A tyrosine on an accessible strand of the target, a type 11 methyltransferase from the Cyanobacteriota/Melainabacteria group, offers a binder both a backbone to pair with and a ring to lean against.

Target sequence: MTLTENNSSEYVGPKLGGFATKLSWYARQKMFDFLMALANPSAATTVLDVGVTSDRREDCNFFEKLYPHKDKITAVGIEDAAFLEKEYPGLKYVCSDGLSLPFPDKSFDLVVSFAVIEHVGSRTQQQAFVRELCRVGKTCCITTPNRWYPVEFHTAVPLIHWFPPSWFRALLKLLGKHFFAKEENLNLLSEKEVLKMLPADAEVYTRYFRLLGLISNLLFYFVI

Starting minibinder, 63 residues: DDILIWRYRDKKTGELVEITFDTEDDKAVLAARKVRNGEIDVDDDDDDYIDDDGIRIVVRRRR

Predicted complex (target, then binder):
């Protein structure tokens, strides 16, 4: 099980005050608005959201909250997120990991996965995750934090994530951050590393999102 | 400040094309559609363009 761990609530960064929550929500809104402009979906567009969580924080599962056609969403996660079907009538929830999705090839017009790929394991597992999204979707969108942003968002620790991963993980253990010291729980990516995982002939759109003038998050939209 | 980068393989030449749009979200998507539809000709190697709406478009071609 490599898409998300059994306790996906631990993948969310430290709880911050109401001001930081508003900034996170604003960033999610900007990502959503850009995706809608780029994808321009219709009421008939089928969507798969890979990596939904049981966490009910306002910035979690933001796609389900913002997308108007709830009955066209299939949501996948390893946690029990069946509450999404009650909250958003018509939405279908499926419990599955993202490395072996229980759907036929090209069965979704749009596959989205927000801040999941950094939690799926090794580079080999991350590439397998991308291949599985490309298998089930005609068009895919993923987002992930930029490894080169000076503060690591899950741990709130600056700079040490720029070291080689073994050093980074050792330092996280010394700081008591044992969950994120495991590759299967946090394996950060740069733009170049993500691009290497995409199909060689894919048409790719990349959008940078900035925080305090520096690239904090990356969005990749690719057509297969 | 928010840059959109569009990468594709040119079917005629086999080149990897990278087009950068230096503008706001909606305008960048519209500019990319204009390029896709042929409304803006980007045949020149590694040139800067300004479209009618003032959007900066930078084209790079590789191999």

That tyrosine is target Y208. The binder's first strand pairs with the target strand from V204 to Y208, while its helix lies against target F34, A37 and L38. All structures and binding changes here are computed predictions, not measurements. Each mutant is made from the best design so far and compared with it.

## Mutant 1: I5V+D25N

Binder I5 pairs with the backbone of target T206 and rests on Y208, while binder D25 touches target F34 and forms a salt bridge with R207. The predicted interface after I5V+D25N is far less stable. No reliable pose emerges. A smaller side chain or a lost charge could be responsible, and the starting design stays.

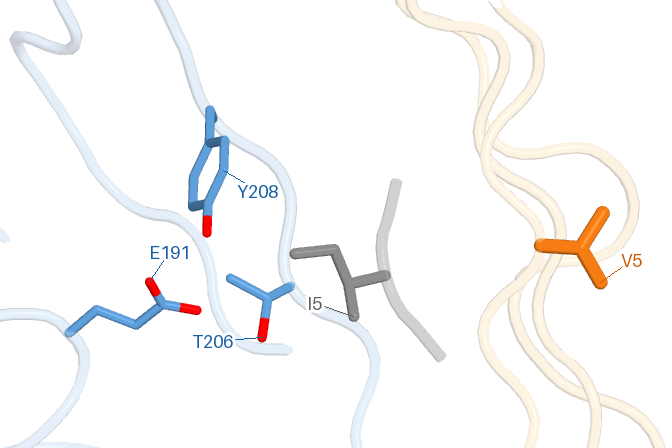
I5V overlaid on the earlier pose, with the old side chain gray, the new one orange, and target E191, T206 and Y208 blue. Each close-up shows one of several predicted models, with close polar atoms joined by dashes; the text follows the consensus of the predictions, so the two can differ.

## Mutant 2: W6L+D26N

Binder W6 lies against target E203 and Y205 and hydrogen-bonds to E203; binder D26 only grazes target A37. With W6L+D26N in place, the binder is predicted to fall far short of the starting design. Its placement is uncertain, so contacts cannot explain the drop, and neither mutation is kept.

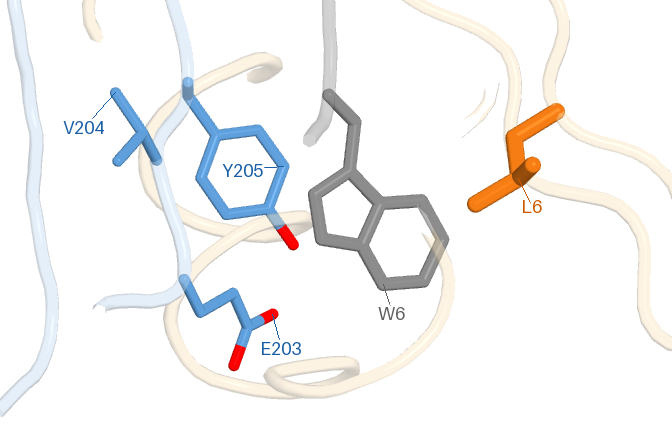
W6L overlaid on the earlier pose, beside target E203, V204 and Y205.

## Mutant 3: D2T+D26G

Binder D2 forms a salt bridge with target R207, and binder D26 brushes target A37. Computed binding for D2T+D26G is on par with the starting design, which stays. T2 hydrogen-bonds to target R207, perhaps offsetting the lost salt bridge. G26 makes no lasting contact, and binder I3 settles against target Y208.

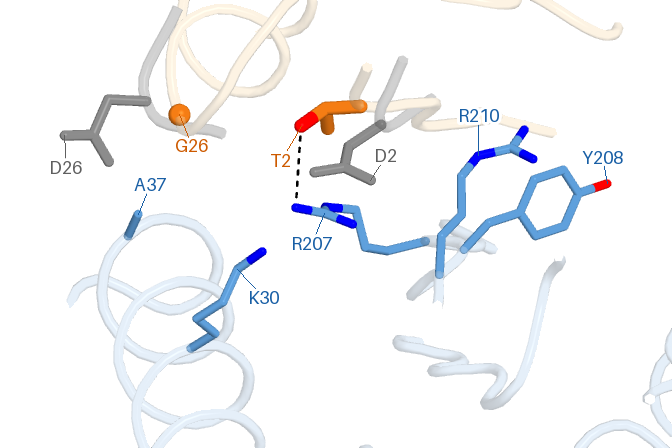
D2T+D26G with target K30, A37, R207, Y208 and R210.

## Mutant 4: L4F+I5N+R9K+D25P

Binder L4 sits against target F34 and Y205, and binder R9 pairs with target D201. Binder I5 and D25 meet target Y208 and R207, respectively. After L4F+I5N+R9K+D25P, the modelled interface is much less stable, and the set is discarded. No dependable pose is found. A bulky ring, a polar replacement for isoleucine and a proline in the helix are all possible causes.

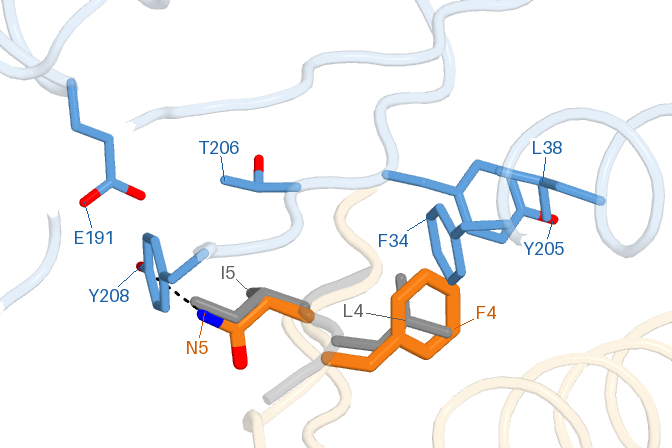
L4F+I5N with target F34, L38, Y205, T206 and Y208.

## Mutant 5: W6L+D52E

Binder W6 contacts target E203 and Y205, whereas binder D52, in a loop, has no steady partner. With W6L+D52E, the binder is predicted to outbind the starting design and becomes the best design so far. L6 keeps both contacts without the hydrogen bond, while binder I3 and R36 gain packing against target Y208 and E203, respectively. The tryptophan thus seems dispensable, casting suspicion on D26N in mutant 2, although neither mutation here is tested alone.

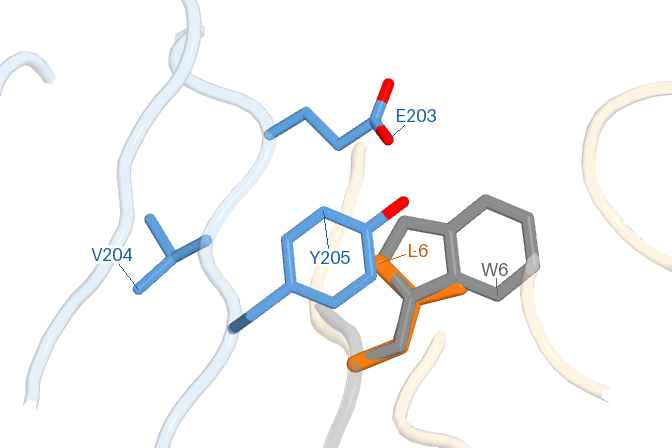
W6L with target E203, V204 and Y205.

## Mutant 6: D25E+V29W

On the binder helix, D25 meets target F34 and R207, and V29 touches target A37 and L38. Predicted binding for D25E+V29W is level with the best design so far, which stays. W29 reaches target F34 and A37, and E25 loses its contacts. Binder D26 takes over the salt bridge to target R207, while binder R36 loses target E203, so gains and losses may cancel.

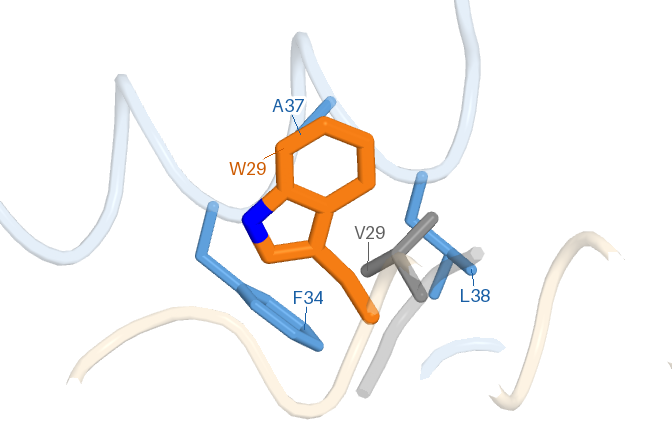
V29W with target F34, A37 and L38.

## Mutant 7: V29I+D47A

Binder V29 rests on target A37 and L38; binder D47, on the third strand, has no stable target contact. The computed interface after V29I+D47A is more stable, and both mutations are carried forward. I29 keeps valine's partners and adds target F34. One extra carbon plausibly fills this hydrophobic patch better, though D47A may contribute indirectly.

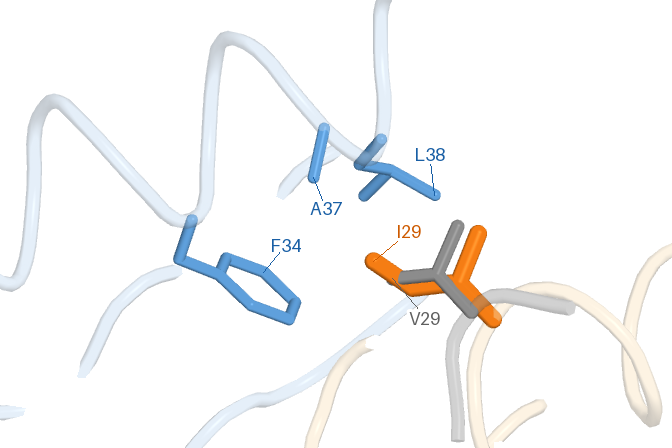
V29I with target F34, A37 and L38.

## Mutant 8: I5H+R7Y+D26M+R33L

Binder I5 and R7 pair with the target strand, and R7 also reaches target E191, L195 and T206. Binder D26 skims target A37, while binder R33 hydrogen-bonds to the target backbone at A37 and L38. With I5H+R7Y+D26M+R33L, the binder is expected to greatly underperform the best design so far, and the set is dropped. No pose is trustworthy, but removing both arginines may sacrifice useful polar contacts.

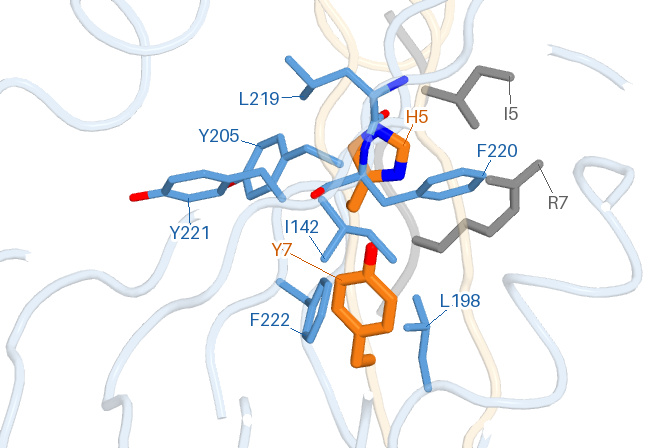
I5H+R7Y overlaid on the earlier pose, with target residues including L198, Y205 and F220.

## Mutant 9: L4I+I5H

Binder L4 contacts target F34 and Y205, and binder I5 leans on target Y208. Predicted binding for L4I+I5H is far weaker, so neither is kept. I4 trades target Y205 for R207. H5 hydrogen-bonds to target Y208, but binder I3 loses its backbone bond to that residue. A new hydrogen bond apparently cannot make up for disturbed packing and strand pairing.

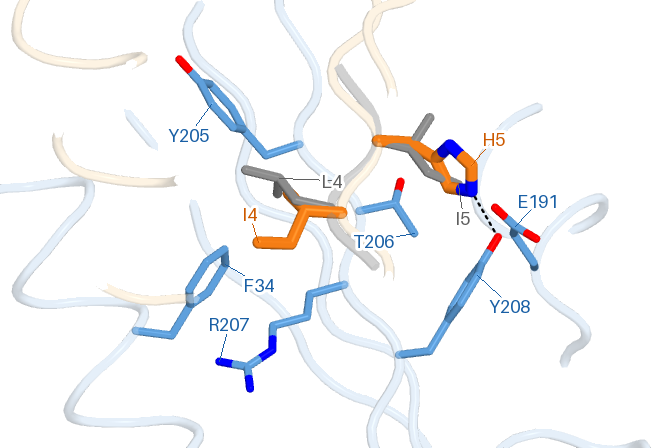
L4I+I5H with target F34, Y205, T206, R207 and Y208.

## Mutant 10: I3E+I57V

Binder I3 meets target Y208 through backbone pairing and packing; binder I57 has no regular target partner. After I3E+I57V, the modelled interface is about as stable as before, and the pair is not adopted. E3 still touches target Y208, and its new salt bridge with target R210 may compensate for the backbone bond it loses.

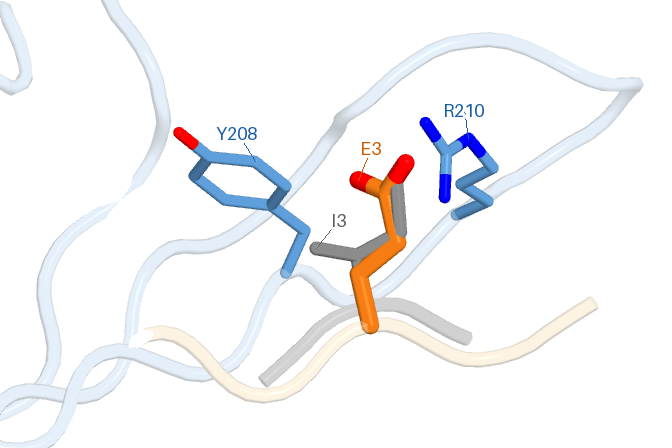
I3E with target Y208 and R210.

## Mutant 11: I5L+Y8H

Binder I5 engages target T206 and Y208, and binder Y8 lies against target E203. With I5L+Y8H, the binder is predicted to trail the best design so far by a wide margin, and both are discarded. The new residues keep those partners, although binder I3 stops packing against target Y208. The contacts explain little here; isoleucine's branching near the backbone may suit this strand better than leucine's shape.

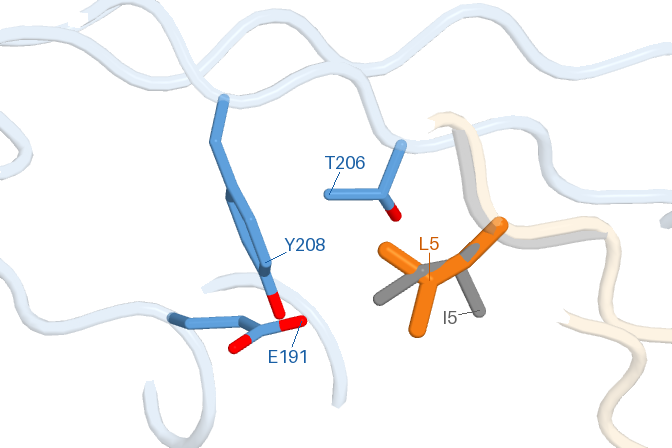
I5L with target E191, T206 and Y208.

## Mutant 12: D1Q+D2E

Binder D1 now has no steady contact, while binder D2 pairs with target R207. Computed binding for D1Q+D2E is on par with the best design so far, which stays. Q1 just brushes target R210 and E2 preserves the salt bridge, suggesting that this end tolerates longer side chains.

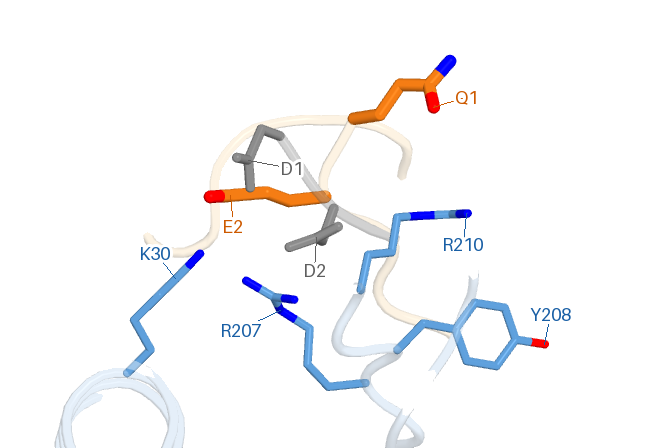
D1Q+D2E with target K30, R207, Y208 and R210.

## Mutant 13: R7Q+R9P

Binder R7 and R9 form salt bridges with target E191 and D201, respectively. The predicted interface after R7Q+R9P is about as stable as before, and neither is carried forward. Q7 retains only the backbone bond to target V204, P9 touches target D201, and binder I3 loses its hold on target Y208. Both salt bridges seem dispensable, though the contacts do not explain why these losses cost so little.

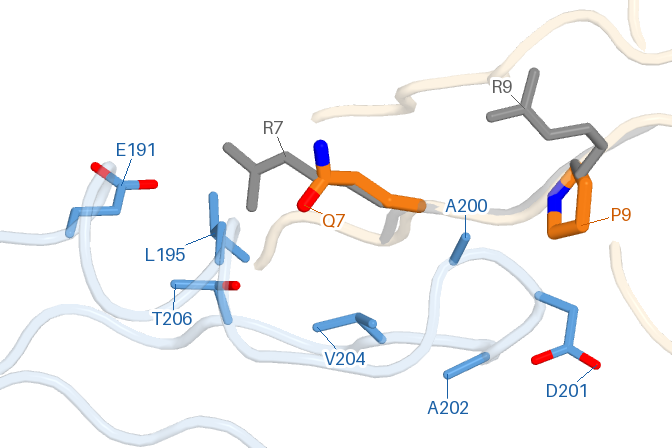
R7Q+R9P with target E191, L195, D201, V204 and T206.

## Mutant 14: D2V+I5V+D25N+R36K

Binder D2 and D25 both pair with target R207, binder I5 rests on target Y208, and binder R36 forms a salt bridge with target E203. With D2V+I5V+D25N+R36K, the binder is predicted to fall far behind the best design so far, and the set is dropped. As in mutant 1, no convincing pose appears, which points toward the shared I5V+D25N.

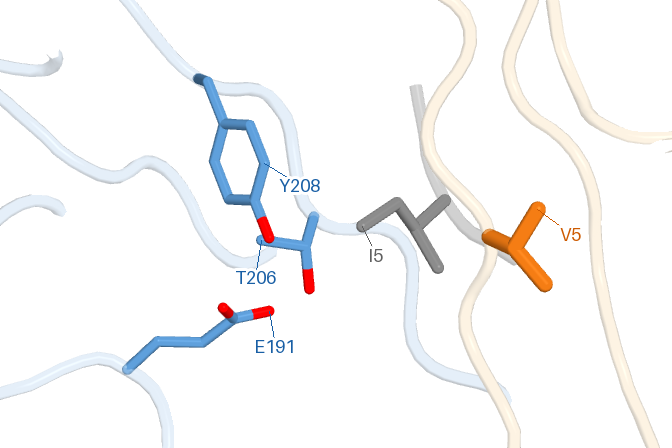
I5V overlaid on the earlier pose, beside target E191, T206 and Y208.

## Mutant 15: D2N+I3V+D22E+V58F

Binder D2 meets target R207 and binder I3 meets target Y208; binder D22 and V58 lack steady target contacts. Predicted binding for D2N+I3V+D22E+V58F is stronger, making this the best design so far. N2 touches target R207 without a salt bridge, V3 keeps its pairing and packing with target Y208, and E22 and F58 gain no partners. No new contact explains the gain, and no single mutation can be credited.

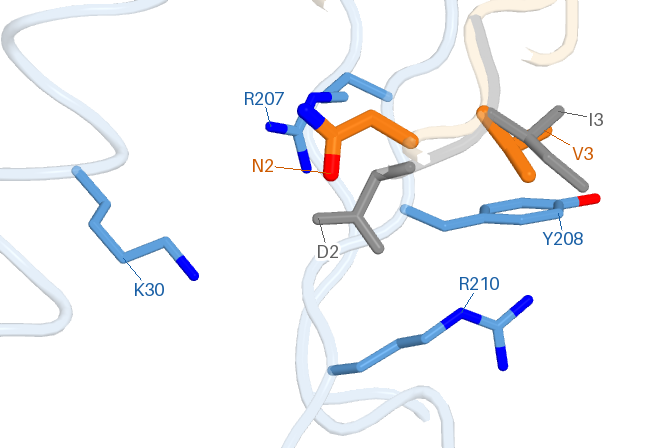
D2N+I3V with target K30, R207, Y208 and R210.

## Mutant 16: L4I+D25E

Binder L4 touches target F34 and Y205, and binder D25 touches target F34 and R207. After L4I+D25E, the computed interface is far less stable, so neither is kept. E25 forms salt bridges with target K30 and R207 but leaves F34, and binder I29 loses target L38. I4 again gives up target Y205. Since D25E is tolerated in mutant 6, L4I is the likelier cause.

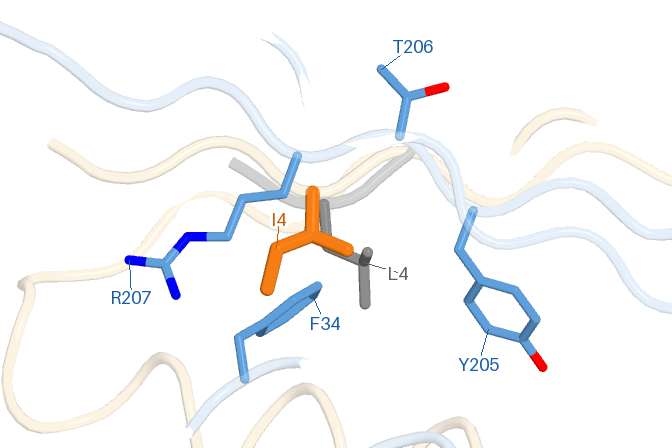
L4I with target F34, Y205, T206 and R207.

## What the target wants

The best design overall is mutant 15, which carries D2N+I3V+W6L+D22E+V29I+D47A+D52E+V58F and is predicted to bind far better than the start.

Final sequence: DNVLILRYRDKKTGELVEITFETEDDKAILAARKVRNGEIDVDDDDADYIDEDGIRIFVRRRR

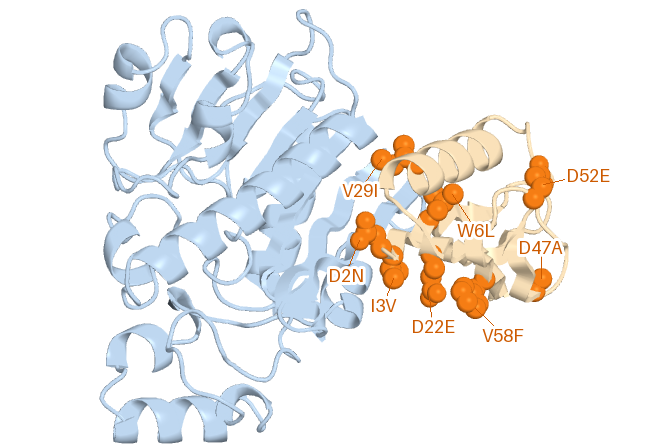
The final complex, with the target pale blue, the binder pale orange and side chains that differ from the start as orange spheres.

The predictions favor a binder strand whose positions 3, 5 and 7 pair with the backbone of target Y208, T206 and V204. Along it they favor aliphatic side chains: leucine at 4 against target F34 and Y205, isoleucine at 5 against target Y208, and leucine as a sufficient partner at 6 for target E203 and Y205. On the binder helix, isoleucine at 29 covers target F34, A37 and L38. Around this hydrophobic center, binder D25 and R36 complement the charges of target R207 and E203, and binder R33 hydrogen-bonds to the target helix backbone.

Salt bridges from binder positions 2, 7 and 9 appear optional. The predictions argue against replacing binder L4 or I5, even with similar residues, or removing the charge at 25: every mutant that does so loses heavily, although each carries other mutations too.